User: The target is the recombinase NinB.
Target sequence: MADTEPLLFKVTLGTLRPLNGAAADALKAVADGSMVRVEIKRTQGNVKRMAWYWVMLKIAIDNLADAFEGPITTQMLHKWLKRDAGLAKPIISRKTGEILDYDYDSIAFHNMPENERSRYIDYATKKLAMRLGCCPEELSGEARRAA
Starting minibinder: MRVREYEISLATHLALRRRYRLSRSRVEEPDGSIVRSAVIDGVRLRTTYGADGKHRLRIERRR

Predicted complex (target, then binder):
């Protein structure tokens, strides 16, 4: 199961207000007056830290073009960071010994405790800051302003 | 030659890297600072993430 950028909402006066840019963009893509099916899942985790993490991936993609042989997505960068952090197990062919794919641990709210997810996000922030040429606190701050 | 230098924010530094494609020239200096440059219409743009943690833009024009 692949992690994706969550569409996060805050319940306000009986309505759902978008909490992150992804949620706002998703609403804008829906024509006015459209009927949509929505599944509401309560979360116990730090939703802002998760939102900032996905924004940080977007910042990195926009500014690390030289590090990659073509366009990359936030999903691809997310997987790379998980492999680097040890949150991936290789699936190895018994016949050839070659790596066929990776089995990735999920950082989603229901799949990882908050303290473990926080440590991963801190680690990912440091790795991205090193590659971007800035300090981790600057990168986090930029993600918060952009969220 | 005319040279101007500014201290800049991370946001400005990243915007300059995108606009002028400075990442193609990344060089790590012996002191650990990271320098990037491009030449645009005879003007050299150089950015630095210094060992002191600061971001700088240097603009050099030929006369």
């Amino acid at each position: 199961m692949a992690d994706t950028e969550p569409l996060l909402f805050k319940v306000t006066l009986g309505t759902l207000r978008p909490l992150n840019g992804a949620a706002a963009d998703a609403l804008k893509a829906v024509a006015d007056g459209s009927m949509v099916r929505v599944e509401i899942k309560r979360t116990q985790g730090n939703v802002k830290r998760m939102a900032w993490y996905w924004v940080m991936l977007k910042i990195a993609i926009d500014n690390l073009a030289d590090a990659f042989e073509g366009p990359i997505t936030t999903q691809m960068l997310h997987k790379w960071l998980k492999r680097d952090a040890g949150l991936a197990k290789p699936i190895i062919s018994r016949k050839t010994g070659e790596i066929l794919d990776y089995d990735y641990d999920s950082i989603a709210f229901h799949n990882m405790p908050e303290n473990e997810r926080s440590r991963y996000i801190d680690y990912a922030t440091k790795k991205l800051a090193m590659r971007l040429g800035c300090c981790p606190e600057e990168l986090s701050g930029e993600a918060r302003r952009a969220a | 030659m005319r040279v101007r230098e500014y201290e800049i924010s991370l946001a400005t530094h990243l915007a300059l890297r995108r606009r002028y494609r400075l990442s193609r020239s990344r060089v790590e200096e012996p002191d650990g600072s990271i320098v990037r440059s491009a030449v645009i219409d005879g003007v050299r743009l150089r950015t630095t993430y210094g060992a002191d943690g600061k971001h700088r833009l240097r603009i050099e024009r030929r006369r």

Reply: Every structure and binding effect here is a model's prediction, not an experimental finding.

User: Binder R36, in strand 3, grazes the target's R131 and L132. What does R36F do?

Reply: It ranks lower, so the starting design remains the incumbent. The model cannot place the variant confidently, which leaves the cause unclear.

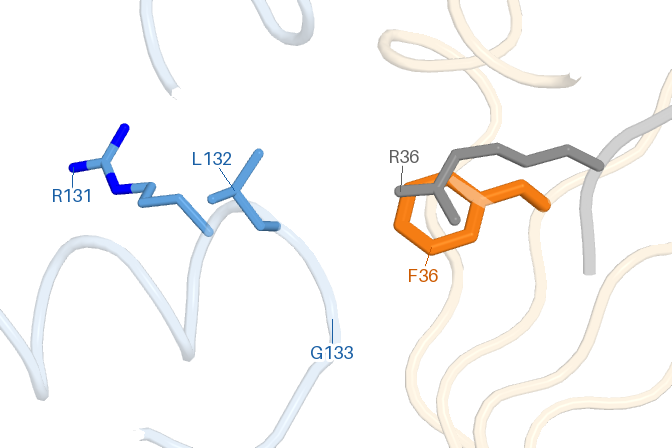
R36F near target R131, L132 and G133, with the old side chain gray, the new one orange and target residues blue. These views use one predicted model apiece and draw its polar contacts as dashes; only those that persist from model to model count as bonds in the text.

User: R18, in helix 1, lies against target D62 and N63 and hydrogen-bonds to N63. How about R18P?

Reply: The variant is far less likely to bind, by the model, and has no reliable pose. Proline cannot supply that bond and may also distort the helix.

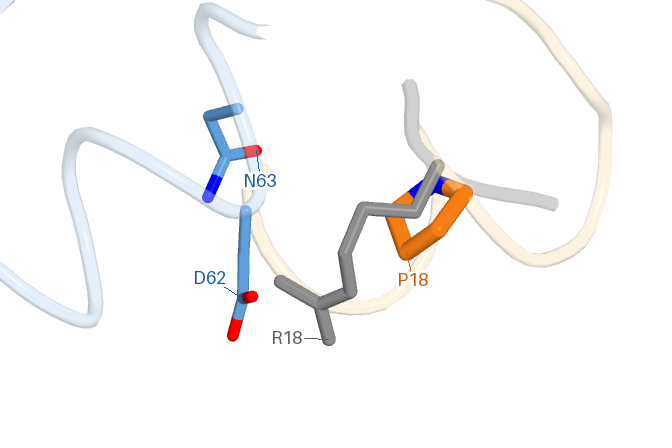
R18P beside target D62 and N63.

User: In the same helix, L14 touches target N63, and R17 hydrogen-bonds to the backbone of target L132. What about L14F with R17M?

Reply: The pair comes out ahead in the prediction and becomes the incumbent. F14 reaches target I59 and L132 as well as N63, while M17 only brushes that area. Binder H13 now bonds to the target backbone at L132 and G133, and binder R21 meets target D66. The ring may cover the hydrophobic patch better, but neither swap is tested alone.

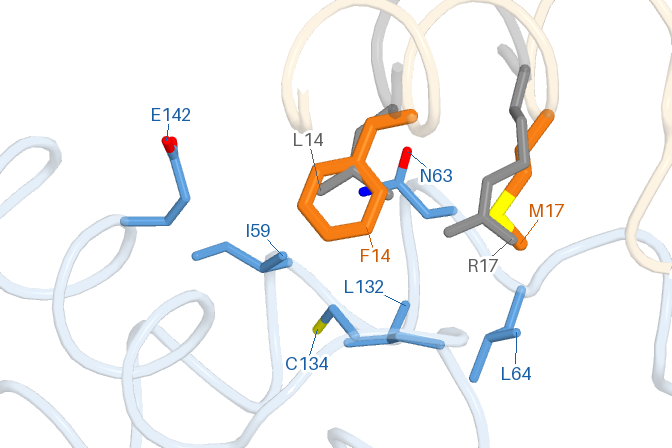
L14F and R17M among target I59, N63, L64 and L132.

User: Loop residue S23 touches target L64 and D66 and bonds to the D66 and A67 backbone. Y49, in strand 4, covers target G133 to C135 and bonds to the C135 backbone. And S23T with Y49F?

Reply: This variant ranks lower. T23 keeps L64 and bonds to D66 but loses A67, while F49 keeps its packing without the hydrogen bond. The missing tyrosine hydroxyl is a plausible cause, though either swap could be responsible.

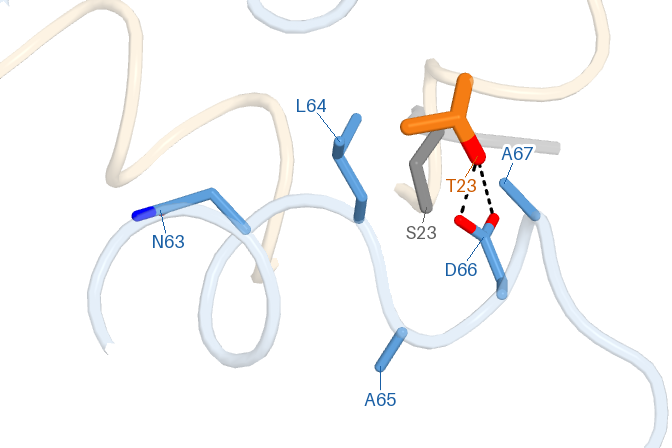
S23T beside target N63 to A67.

User: What if S23, with those same contacts, is changed alone, as S23G?

Reply: The prediction hardly moves, and the incumbent stays. G23 only skims target N63, D66 and A67, so serine's hydrogen bonds seem dispensable.

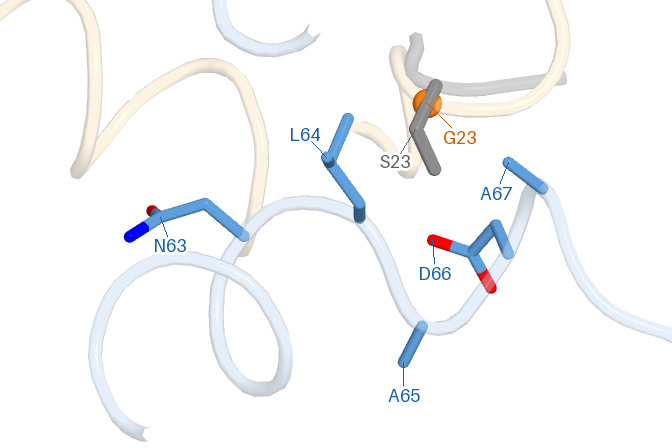
S23G beside target N63 to A67.

User: H13, in helix 1, bonds to the target backbone at L132 and G133. How does H13Y fare?

Reply: It is expected to be a stronger binder and takes over as incumbent. Y13 keeps only the L132 bond, binder M17 settles against target N63, and binder H55 trades its bond with target E138 for the G133 backbone. The larger ring may seat the helix better, but the contacts give no clear explanation.

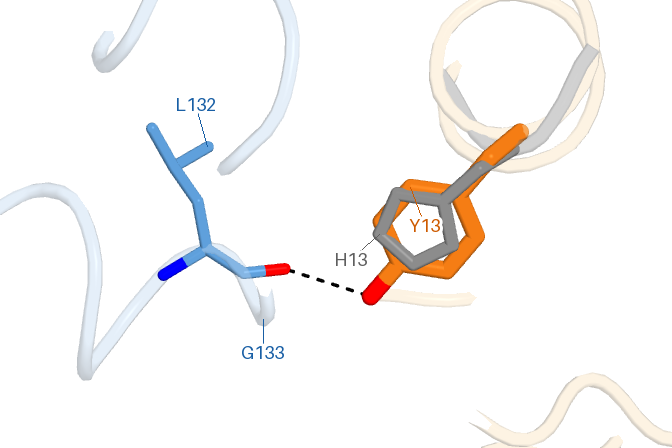
H13Y beside target L132 and G133.

User: I34, in strand 3, lightly touches target M130 and G133. What happens with I34S?

Reply: The variant ranks about level, so I34 stays. Serine makes no lasting contact with the target, suggesting that this position contributes little.

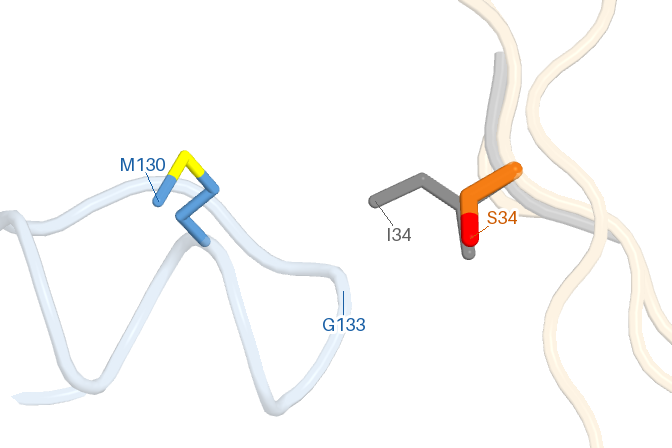
I34S near target M130 and G133.

User: R18 still holds target D62 and N63, and Y49 meets target G133 to C135. What about R18H with Y49M?

Reply: They come out far behind in the prediction, without a trustworthy pose. Histidine may be too short to replace arginine, and methionine lacks tyrosine's hydroxyl, but their effects cannot be separated.

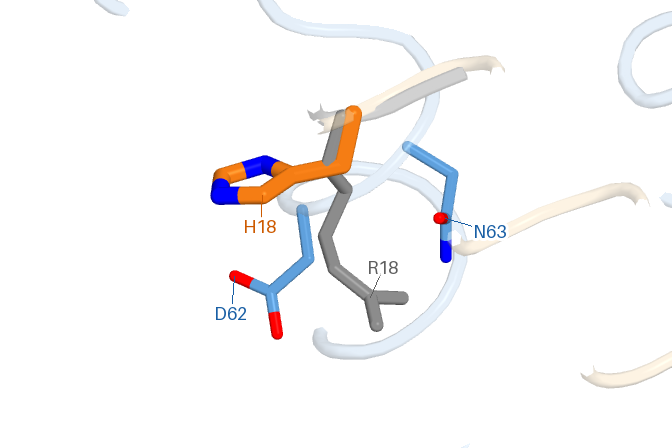
R18H, laid onto the incumbent's pose, beside target D62 and N63.

User: L10, in helix 1, rests on target C134, E138 and E142. H55, in strand 5, touches target C134 and bonds to the G133 backbone. And L10A with H55W?

Reply: By the model, binding is much less likely, and the placement is uncertain. Alanine could leave a gap, tryptophan could crowd the target's loop, or both.

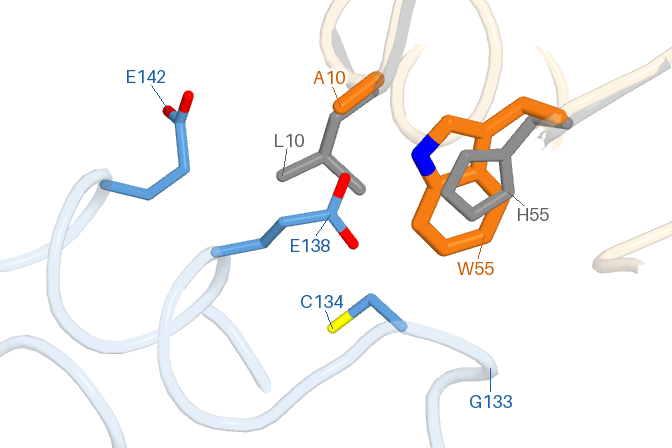
L10A and H55W, laid onto the incumbent's pose, near target G133, C134, E138 and E142.

User: F14 sits against target I59, N63 and L132. What does F14Y do?

Reply: It ranks lower. Y14 gains a hydrogen bond to target E142 but leaves L132, and binder M17 loses target N63. The hydroxyl may pull the ring away from hydrophobic packing that is worth more than the new bond.

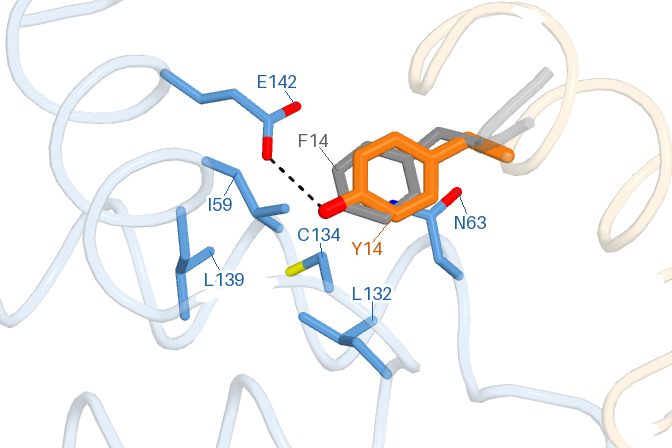
F14Y among target I59, N63, L132 and E142.

User: How about R18F, at the arginine that touches target D62 and bonds to N63?

Reply: A much weaker binder is expected, and no dependable pose emerges. As with proline, the likely problem is losing a long, positive hydrogen-bond donor beside an acidic, polar patch.

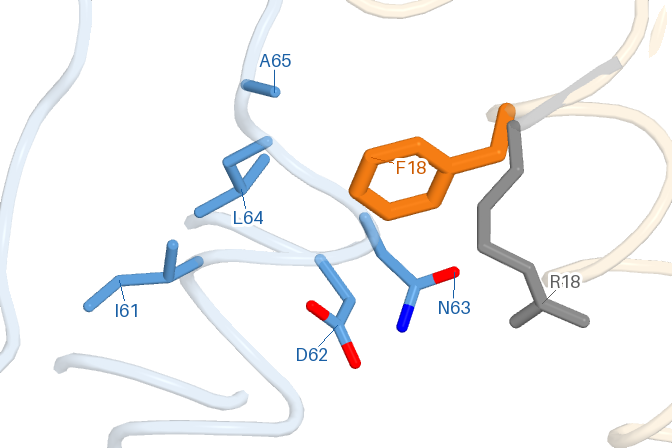
R18F, laid onto the incumbent's pose, beside target I61 to A65.

User: R36 now bonds to the target backbone at R131 and L132, while H55 still meets target G133 and C134. What about R36V with H55Y?

Reply: The pair ranks far lower, and the model cannot settle on a complex. Valine cannot make arginine's bonds, and tyrosine may be too large at 55, but neither swap is isolated.

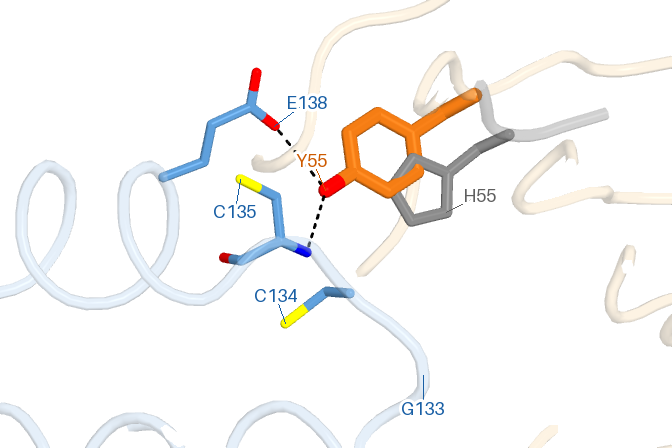
H55Y near target G133, C134, C135 and E138.

User: S23 touches target L64 and bonds to the D66 and A67 backbone, and R36 has those same backbone bonds to target R131 and L132. What about S23G with R36F?

Reply: Together they are more likely to bind, by the model, and become the incumbent. F36 lies on target L64, G23 makes only glancing contacts, and binder R26 takes up bonding to the target's R131 backbone. Glycine may let the loop accommodate the ring. Neither swap helps alone in earlier designs, so the gain could depend on the pairing or on the swaps adopted since.

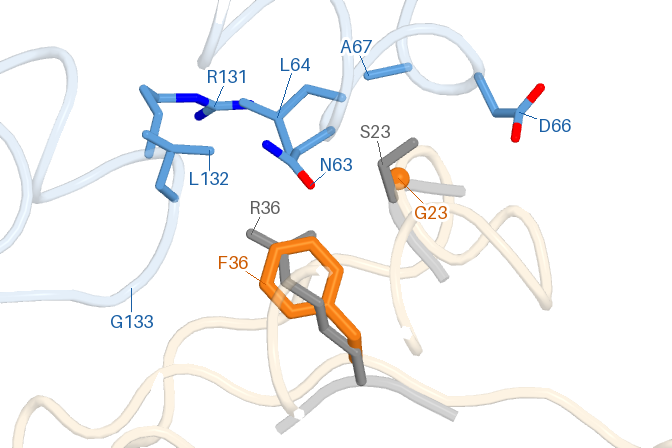
S23G and R36F near target L64, D66, A67, R131 and L132.

User: Y49 covers target G133 and C134 and bonds to the C135 backbone. How does Y49L do?

Reply: It falls behind in the prediction. Leucine keeps the packing but loses the bond. Every variant replacing Y49 ranks lower, which is consistent with its hydroxyl mattering.

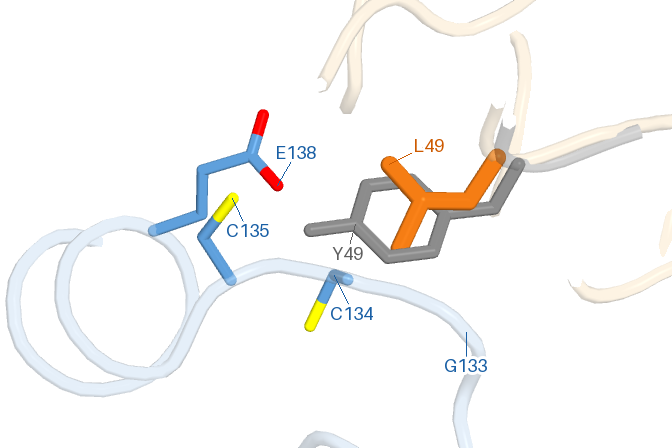
Y49L beside target G133, C134, C135 and E138.

User: L10 now rests on target E138 and E142. And L10F?

Reply: The expectation is a weaker binder. F10 touches target C134 and E138, while binder R18 loses its bond to target N63 and binder R21 leaves target D66. The bulkier ring may shift the helix at the expense of those distant contacts.

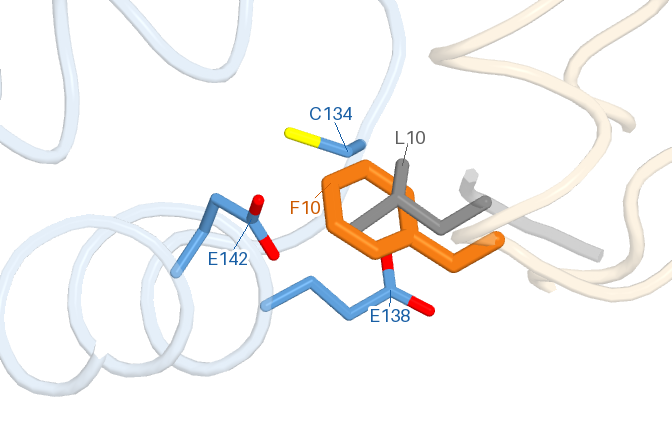
L10F near target C134, E138 and E142.

User: Y13 lies on target G133 and bonds to the L132 and G133 backbone. What does Y13R do?

Reply: Its rank is about the same, so Y13 stays. Arginine makes the same backbone bonds, suggesting that either long donor can serve here.

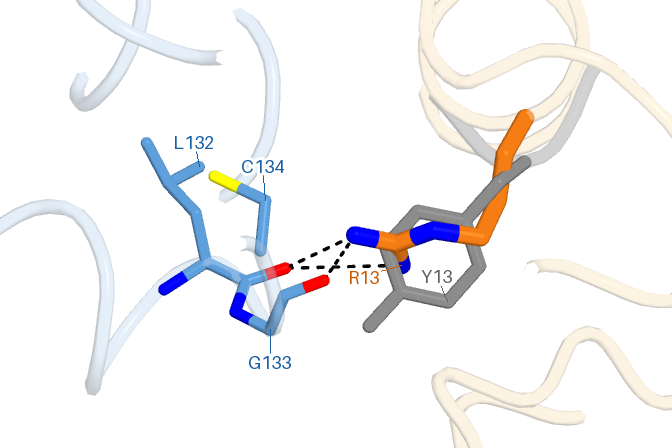
Y13R near target L132, G133 and C134.

User: What about L10I, at the leucine against target E138 and E142?

Reply: It comes out roughly even, leaving L10 in place. I10 keeps only E142, which binder F14 now also touches. An aliphatic side chain of the same size seems sufficient.

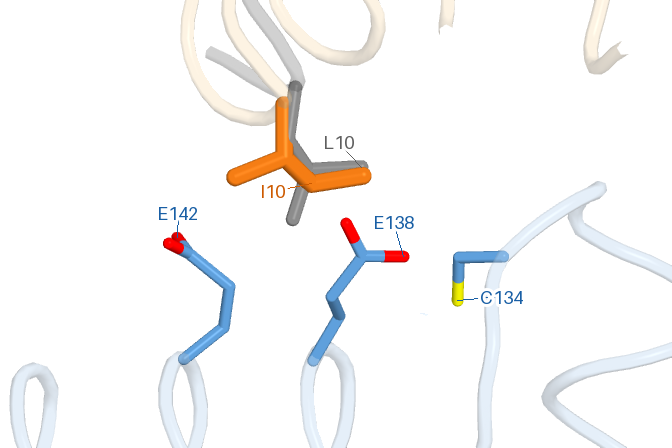
L10I near target C134, E138 and E142.

User: I34 rests on target G133. How does I34V fare?

Reply: There is little predicted difference, and the incumbent stands. Valine keeps the contact, again pointing to a tolerant position.

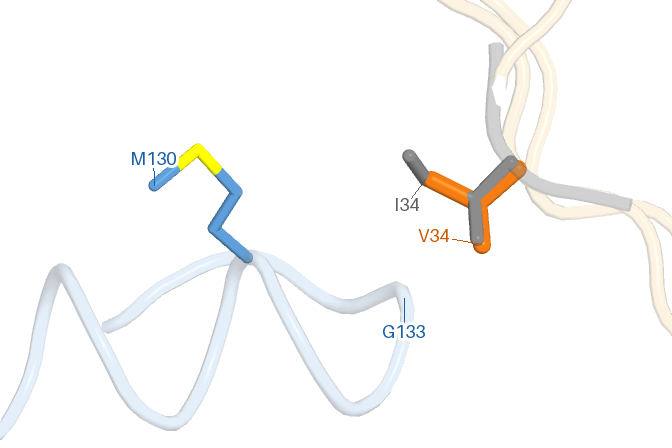
I34V near target M130 and G133.

User: Which design is best overall, and what does this target want?

Reply: The best carries H13Y, L14F, R17M, S23G and R36F. It ranks far above the start, with a confidently predicted interface.
Final sequence: MRVREYEISLATYFALMRRYRLGRSRVEEPDGSIVFSAVIDGVRLRTTYGADGKHRLRIERRR

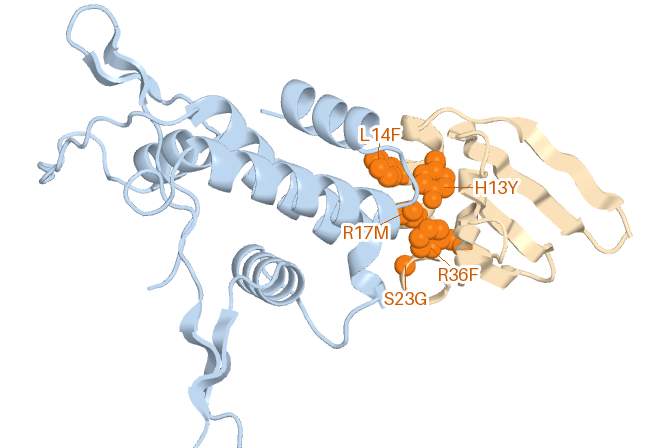
The final complex, with the target pale blue, the binder pale orange and side chains that differ from the start as orange spheres.

The predictions favor a binder that combines hydrophobic packing with hydrogen bonds to the target's exposed backbone from M130 to C135. Binder Y13, R26, Y49 and H55 supply those bonds. Position 49 appears to need tyrosine, while 13 accepts tyrosine or arginine.

On the target's helical patch, they favor binder R18 against D62 and N63, and the best design adds a salt bridge from binder R21 to target D66. The preferred hydrophobic residues are F14, adopted with M17, against target N63 and L132, and F36, adopted with G23, on target L64. Binder position 10 suits leucine or isoleucine, and 34 tolerates smaller residues.

The predictions argue against replacing R18 or Y49, adding a hydroxyl at 14, or putting phenylalanine at 10. Larger rings at 55 also look risky, though they appear only alongside other swaps.